# Substitutions in an antibody Fv against a MoaD/ThiS family protein

The target is a MoaD/ThiS family protein from Saprospiraceae, a member of a group of small, ubiquitin-like sulfur carriers.

Target sequence: MITIFIPTPLRRFTSDKSSVIVAARNVTEAIRQLITSHPSLSPYIYDESELIRKHVRIYLGEEDIREKQGTDTLLKDGDELSIIPAIAGGSGLVN

Starting antibody Fv: VH: QVHLEESGGGLVKPGGSLRLSCVASGFTFSKSTMSWIRQAPGKGLEWLSYIGKTDSDTSNADSMKGRFTISRDNARSSLYLQVHSLRVEDTAVYYCARLTFNIEDEIAVIDHWGQGTLVTVSS VL: QSALTQPPSASGTPGQRVTISCSGSSSNIDVLGAHWYQQLPGTAPKLLIYSDNKRPSGVPDRFSGSRSGTSASLAISGLRSEDEADYYCAAFDIDLDGTVFGTGTKVTVL

Co-folded model of the target and the binder:
């Protein structure tokens, strides 16, 4: 089971929940499960080609998945994803 | 204390090129997202570009389309904007800016600006 | 590049309350909210309000902000002559993958 942390500005689309738990083997699956459960979130995460928008950054723990295998990054039980829906170069996410 | 200082502006003829620089101090430059914003005389603010920790992590306004390139040198705590094929409408004050990430709101926002460097494009 | 719509000017006498509107869209203000910048004559902009209604340290509480849907508002209560400046709203736009600024409002203290 994977925990997806929802940023404050988008919580109105997840019934005010700060996190959503999904079953997924990789990041692509995790985001699809999130959107299946909360379809109103889709325009803010996906572009019209159903690719994750460039301004949406996804972290596995403290690592940006672009430094791993992108959305193909494998997930294991207990992993935590964070969605950051703006330009986030890492200026505020370090310890 | 955060300080951003732009340089490299000046008078240039249409079709010319300039390299704008911004030297940063008072924060960990290499971990900060940076931006260029411009303001034509008597006009409003126009965002040009964001750059993350590396030169490959950029987002650029349509107005930059192949004419402007943002880059950074973390060893020198410096941000750059290479401007080519300048036109009269590119006449503006060019600002270097820093984004900060607000952990509580989980949103990045421009929180510090330099004083700007003036680019005048005139024949 | 799109701009957020602001009235070009607003005015008041000392002590009055002045409000400035900012109209955006579902791709910007409605997503991540709005920020406000003050630009005093001859100076660089300064962050005044972020995340709709939050003030950075050093900004007096007579400056306040709000947002409803795709629109934002800045209020200046107890207007003072030093508040005479240009004011810009700003928001991240998810379709442009960048920030859009408002058209700017010149506040004049009469």
């Amino acid at each position: 089971m994977i925990t997806i942390f929802i940023p404050t500005p988008l919580r109105r689309f997840t019934s005010d929940k700060s996190s959503v738990i999904v079953a997924a083997r990789n990041v692509t699956e995790a985001i699809r499960q999130l959107i299946t459960s909360h379809p109103s979130l889709s325009p803010y995460i996906y572009d019209e080609s159903e690719l994750i928008r460039k301004h949406v950054r996804i972290y596995l723990g403290e690592e940006d998945i672009r430094e791993k295998q992108g959305t193909d990054t494998l997930l294991k039980d207990g992993d935590e994803l964070s969605i950051i829906p703006a330009i986030a170069g890492g200026s505020g996410l370090v310890n | 204390q955060v300080h951003l200082e732009e340089s490299g502006g000046g008078l240039v003829k249409p079709g010319g090129s300039l390299r704008l620089s911004c030297v940063a101090s008072g924060f960990t430059f290499s971990k900060s997202t940076m931006s260029w914003i411009r303001q034509a005389p008597g006009k409003g603010l126009e965002w040009l570009s964001y750059i993350g920790k590396t030169d490959s992590d950029t987002s650029n306004a349509d107005s930059m389309k192949g004419r402007f390139t943002i880059s950074r040198d973390n060893a020198r705590s410096s941000l750059y904007l290479q401007v080519h094929s300048l036109r009269v409408e590119d006449t503006a004050v060019y600002y270097c800016a820093r984004l900060t990430f607000n952990i509580e709101d989980e949103i990045a926002v421009i929180d510090h600006w330099g004083q700007g460097t003036l680019v005048t494009v005139s024949s | 590049q799109s701009a957020l719509t602001q009235p070009p000017s607003a005015s008041g006498t000392p002590g009055q309350r002045v409000t400035i509107s900012c109209s955006g869209s579902s791709s910007n203000i409605d997503v991540l909210g709005a920020h406000w910048y003050q630009q005093l004559p001859g100076t660089a902009p300064k962050l005044l309000i972020y995340s709709d209604n939050k003030r950075p340290s050093g900004v007096p509480d007579r400056f306040s902000g709000s947002r409803s849907g795709t629109s934002a508002s800045l209020a200046i209560s107890g207007l003072r002559s030093e508040d005479e400046a240009d004011y810009y709203c700003a928001a991240f736009d998810i379709d442009l993958d960048g920030t859009v600024f408002g058209t700017g409002t010149k506040v004049t203290v009469l």

The site combined a helical stretch of the target (T8 to R12), Y44, a basic patch (R53, K54, H55, R57 and R66) and the largely nonpolar C-terminal tail from I84 onward. Antibody residues are marked VH or VL and numbered sequentially along each chain.

Structures and effects were all computed by comparing modelled interfaces, and none was measured. Each variant was made from and judged against the best design so far, called the reference.

## VL L32V + VL I94V

VL L32 in CDR-L1 rested against target P9 and P85. VL I94 in CDR-L3 packed against target Y44, R53 and H55, and its backbone hydrogen-bonded to R53. Changing both to valine was predicted to impair binding severely. The variant could not be placed reliably on the target. Each substitution removed a carbon and may have loosened the packing, but their effects were not separable here.

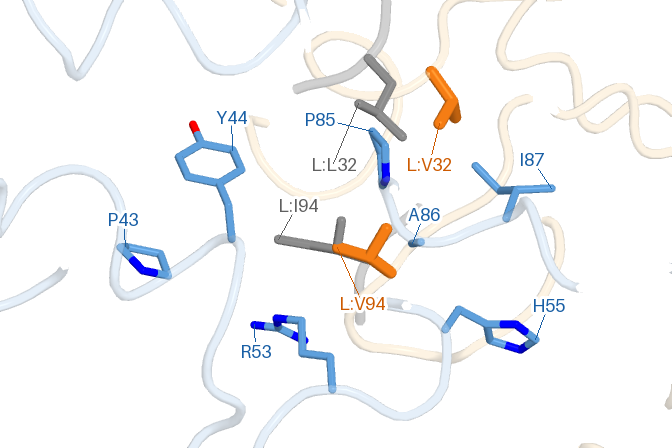
VL L32V and VL I94V near target Y44, R53, H55 and P85, with old side chains gray, new ones orange and target residues blue. These views use one predicted model apiece and draw its polar contacts as dashes; a bond that most other predictions lack is treated as absent in the text.

## VH D57E + VH L99A

VH D57 in CDR-H2 formed salt bridges with target R57 and R66, while VH L99 in CDR-H3 lay against target I87. The pair was computed to be unfavorable, and no dependable pose emerged. Glutamate keeps the charge but may have reached too far, and alanine may have left a gap beside I87.

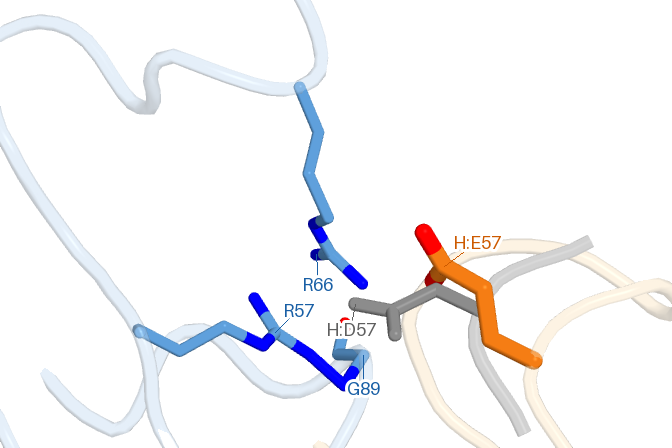
VH D57E with target R57, R66 and G89.

## VH Y50K + VH G52L

In CDR-H2, VH Y50 packed against target I87 and VH G52 grazed target G89. Predicted binding was greatly impaired by these substitutions. With the pose uncertain, any explanation is tentative: lysine brought positive charge toward a basic region, and leucine added bulk where there had been no side chain.

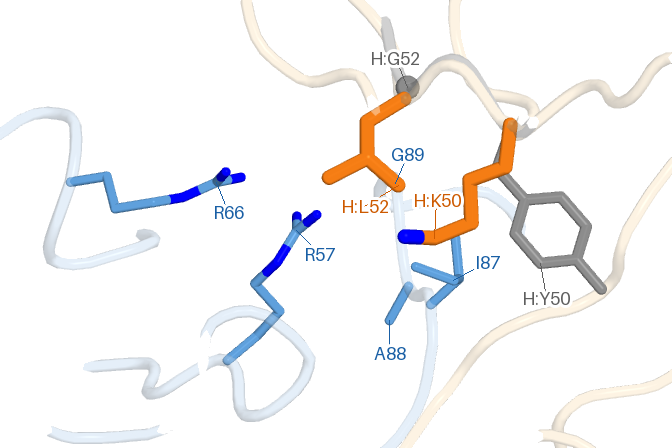
VH Y50K and VH G52L laid onto the reference pose, near target R57, R66, I87 and G89.

## VH K53L + VL D30G

VH K53 in CDR-H2 had no consistent target partner. VL D30 in CDR-L1 held target R12 through a salt bridge and a backbone hydrogen bond. This variant was predicted to impair binding. VH L53 only brushed target G89 and G90, and VL G30 hardly reached R12, although the backbone of VL V31 gained a hydrogen bond to it. Losing the charge pair is the likelier cause, but it was not tested alone.

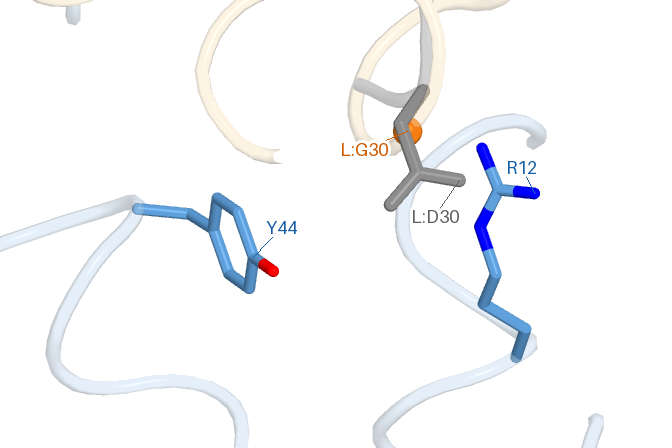
VL D30G with target R12 and Y44.

## VH Y50L + VL L32K

These substitutions replaced the VH ring against target I87 and the VL leucine against target P9 and P85. The computed effect was strongly unfavorable, and the complex had no well-defined arrangement. Proline rings offer a lysine no charge partner, and leucine may not fill a tyrosine's space, so either could have contributed.

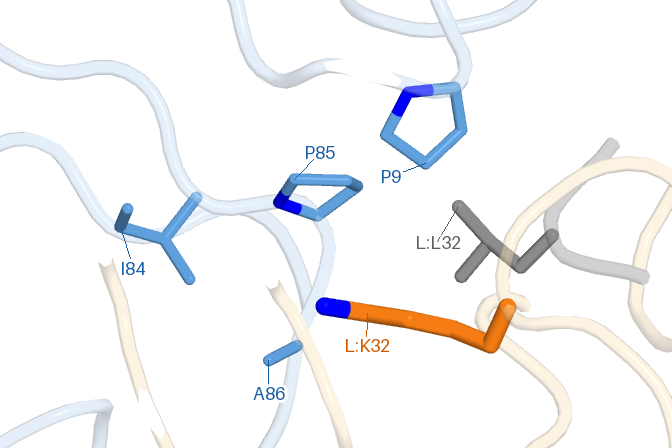
VL L32K with target P9, I84, P85 and A86.

## VH F101I

VH F101 in CDR-H3 contacted target I84, G92 and L93. Isoleucine left predicted binding essentially unchanged. It packed against target A88 and G92 instead, suggesting that the tail could accommodate another hydrophobic shape and did not need an aromatic ring.

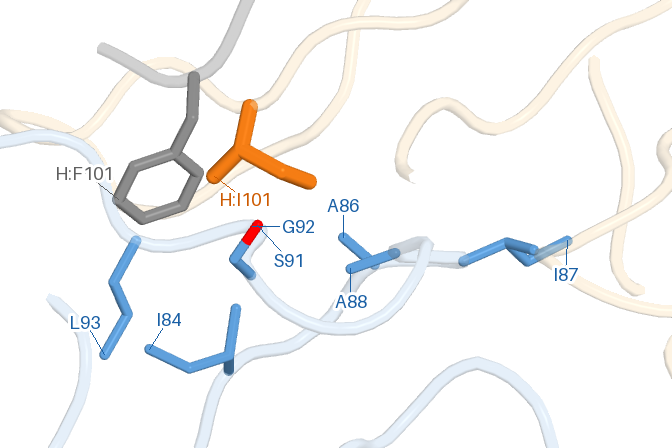
VH F101I with target I84, A88, G92 and L93.

## VH T33G + VL D97S

VH T33 in CDR-H1 touched target I87, and VL D97 in CDR-L3 lay against target K54 and H55. Together the substitutions were computed to be neutral. VH G33 just skimmed target G90 and S91, and VH F101 lost target L93, while VL S97 packed against H55 and hydrogen-bonded to it. Gains and losses may have cancelled, and neither substitution was kept.

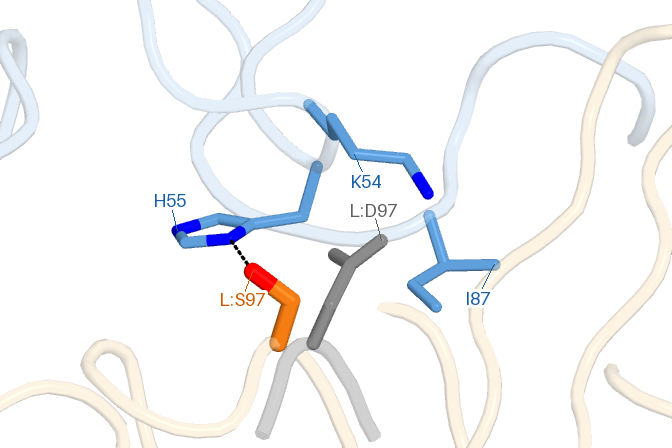
VL D97S with target K54, H55 and I87.

## VL L32V

Here the leucine against target P9 and P85 was changed on its own. Valine was predicted to impair binding sharply, again leaving no trustworthy pose. This substitution was therefore enough to account for the first variant's result, and the effect of VL I94V remained unknown. A shorter, β-branched side chain probably could not span both prolines.

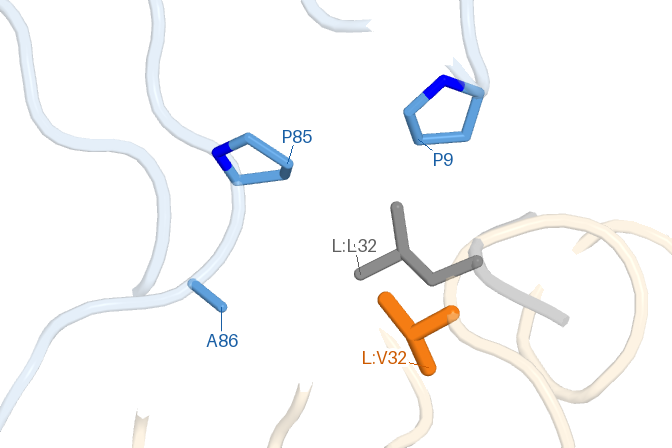
VL L32V with target P9, P85 and A86.

## VH K53N + VL D95L

VH K53 lacked a stable contact, whereas VL D95 in CDR-L3 formed a salt bridge with target R53. The combination was computed to be unfavorable, and its placement was uncertain. Leucine cannot hydrogen-bond to arginine through its side chain, a plausible cost, although the VH substitution may also have mattered.

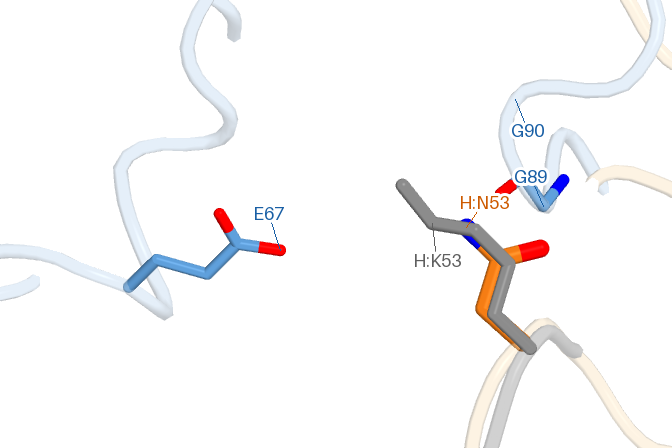
VH K53N laid onto the reference pose, near target E67, G89 and G90.

## VH D105T

VH D105 in CDR-H3 made only glancing contact with target T8 and P9. Threonine was predicted to improve binding, and this variant became the reference. Its contacts were just as faint, so they did not explain the gain. Removing a charge from the acidic run of VH E104, D105 and E106 may have helped the loop settle.

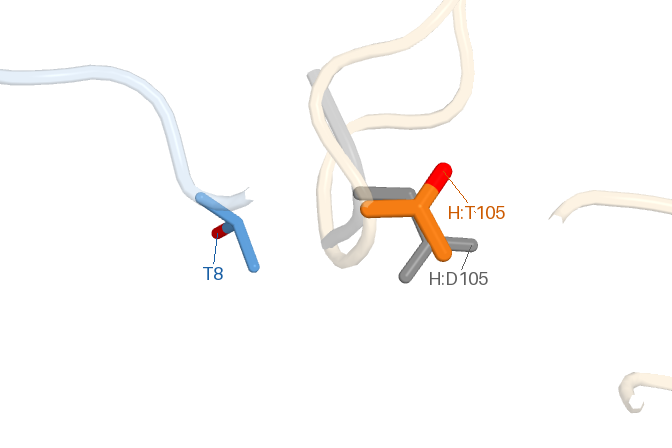
VH D105T beside target T8.

## VL V31A

VL V31 in CDR-L1 leaned on target Y44. Trimming it made no appreciable difference to predicted binding, and valine was retained. Alanine still reached Y44, so a methyl group seemed sufficient there.

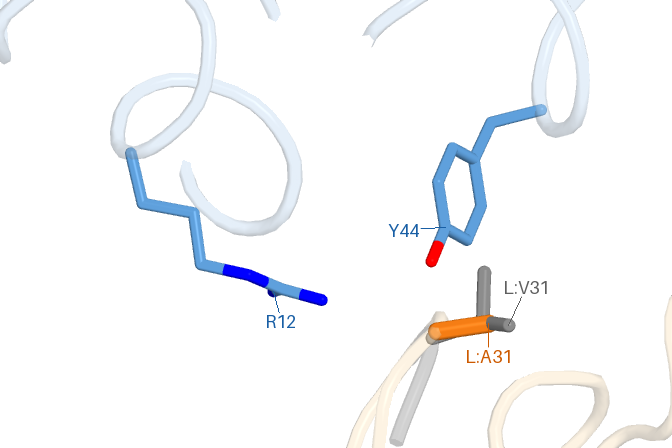
VL V31A with target R12 and Y44.

## VH I103V

VH I103 in CDR-H3 touched N95, the target's last residue. The computed effect of valine was negligible, and the reference stood. The shorter side chain had no lasting contact, which suggests that this touch at the chain's end contributed little.

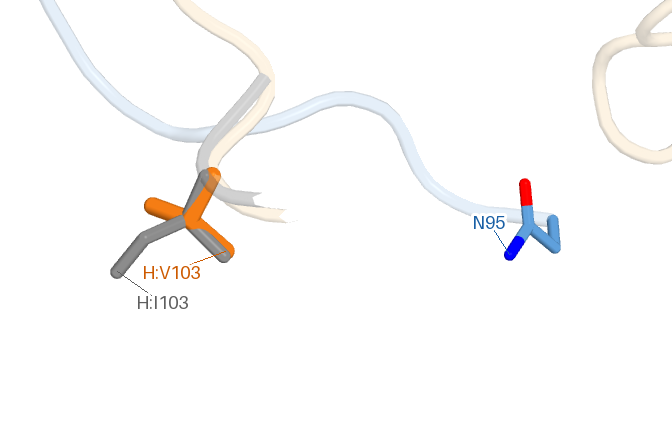
VH I103V with target N95.

## VH E106D + VL D95N

VH E106 in CDR-H3 packed against target P7, hydrogen-bonded to the backbone and side chain of T8, and formed a salt bridge with R11. VL D95 was paired with target R53. The double substitution was computed to be favorable and became the reference.

VH D106 preserved all those interactions, while VL N95 exchanged the salt bridge for a hydrogen bond to R53. Elsewhere, VH T33 gained a hydrogen bond to the target G89 backbone, the VH E104 backbone bonded to target T8, and VL F92 met target A86. The shorter acid may have drawn CDR-H3 into a closer fit, but neither substitution can be credited alone.

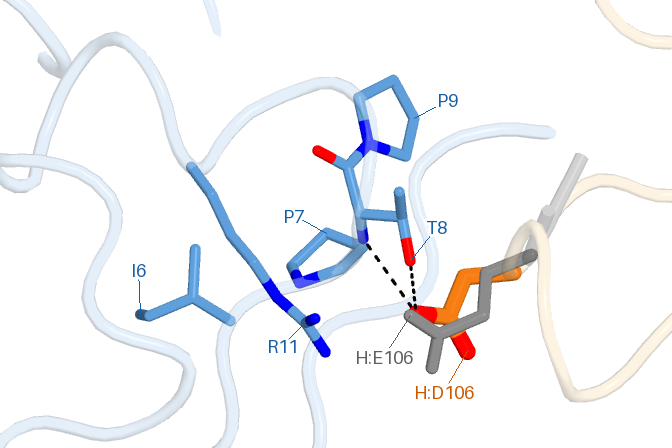
VH E106D with target P7, T8, P9 and R11.

## VH T105Y

VH T105 sat at the fringe of target T8 and P9. Tyrosine was predicted to impair binding, so threonine stayed. The ring made no firmer contact, and VH T33 even gained packing against target I87, leaving the loss unexplained by contacts. Given the aspartate result as well, this loop position may suit a small, uncharged residue.

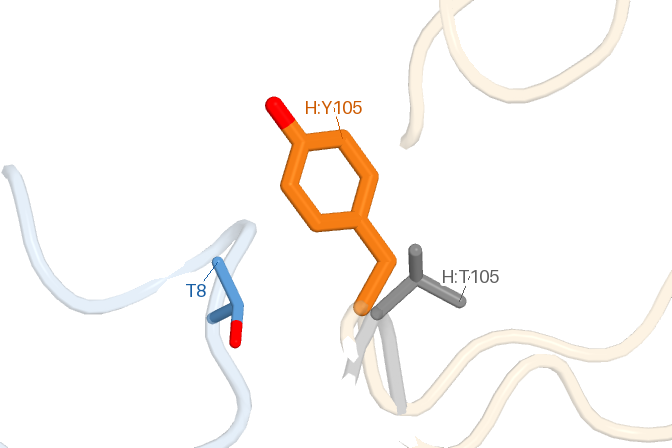
VH T105Y beside target T8.

## VH F101L + VL D97S

In this reference, VH F101 packed against target I84 and A88, and VL D97 scarcely met target K54 and H55. Predicted binding improved with the pair, and both were carried forward.

VH L101 kept I84, while VL S97 packed against K54 and H55 and hydrogen-bonded to H55. VH T33 gained packing against target I87 and A88. However, VH D106 lost its salt bridge to target R11, and VH E104 its backbone bond to T8. A closer fit at the histidine and tail may have outweighed those losses. Serine had also bonded to H55 in an earlier, neutral pair, so that bond did not guarantee a gain.

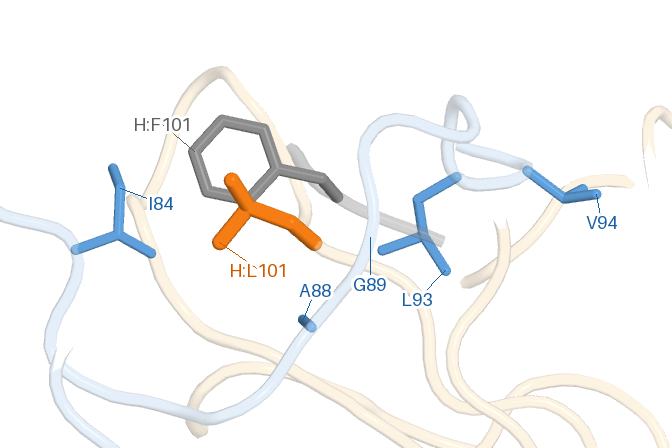
VH F101L with target I84, A88, G89 and L93.

## VH T33G + VH T100A

VH T33 now packed against target I87 and A88 and hydrogen-bonded to the G89 backbone, while VH T100 in CDR-H3 touched target G92. Replacing both was computed to be highly unfavorable. VH G33 made only a backbone-to-backbone bond with G89, and VH A100 contacted target L93 instead of G92. The tail probably lost support. VH T33G had been tolerated in an earlier pair, so either T33 had grown more important or VH T100A carried much of the cost.

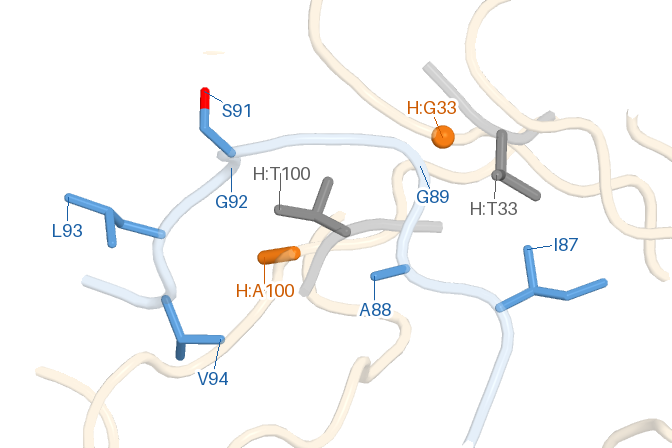
VH T33G and VH T100A with target I87, A88, G89, G92 and L93.

## The resulting design

The best design carried VH F101L + D105T + E106D and VL D95N + D97S. It was predicted to bind far better than the starting Fv, with moderate confidence in the modelled interface.

Final sequence: VH: QVHLEESGGGLVKPGGSLRLSCVASGFTFSKSTMSWIRQAPGKGLEWLSYIGKTDSDTSNADSMKGRFTISRDNARSSLYLQVHSLRVEDTAVYYCARLTLNIETDIAVIDHWGQGTLVTVSS VL: QSALTQPPSASGTPGQRVTISCSGSSSNIDVLGAHWYQQLPGTAPKLLIYSDNKRPSGVPDRFSGSRSGTSASLAISGLRSEDEADYYCAAFDINLSGTVFGTGTKVTVL

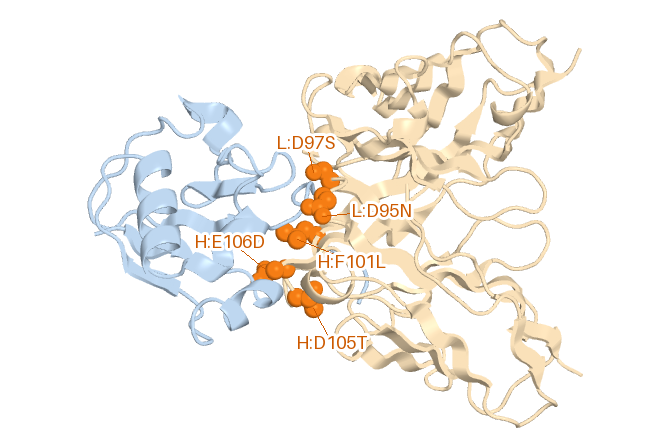
The final complex, with the target pale blue, the binder pale orange and side chains that differ from the start as orange spheres.

## What this target wants from a binder

The predictions favored well-fitted nonpolar packing, most clearly leucine at VL 32 against target P9 and P85. Along the tail, they favored keeping VH T33, Y50 and L99 around target I87 and VH T100 at G92, though these were only changed in pairs. Target I84 was served by a hydrophobic residue at VH 101, which did not need to be aromatic.

Around that core, the favored design placed aspartates at VL 30 for target R12, VH 57 for R57 and R66, and VH 106 for T8. Not every basic residue needed an acid: asparagine at VL 95 was accommodated near target R53, and serine at VL 97 bonded to H55. Threonine was preferred at VH 105, while VL 31 and VH 103 tolerated smaller side chains.

The predictions argued most directly against valine at VL 32 and tyrosine at VH 105. With less certainty, they also discouraged lysine against the nonpolar surfaces, bulk at VH 52, removing the acid facing target R12, and trimming the side chains that cradle the tail.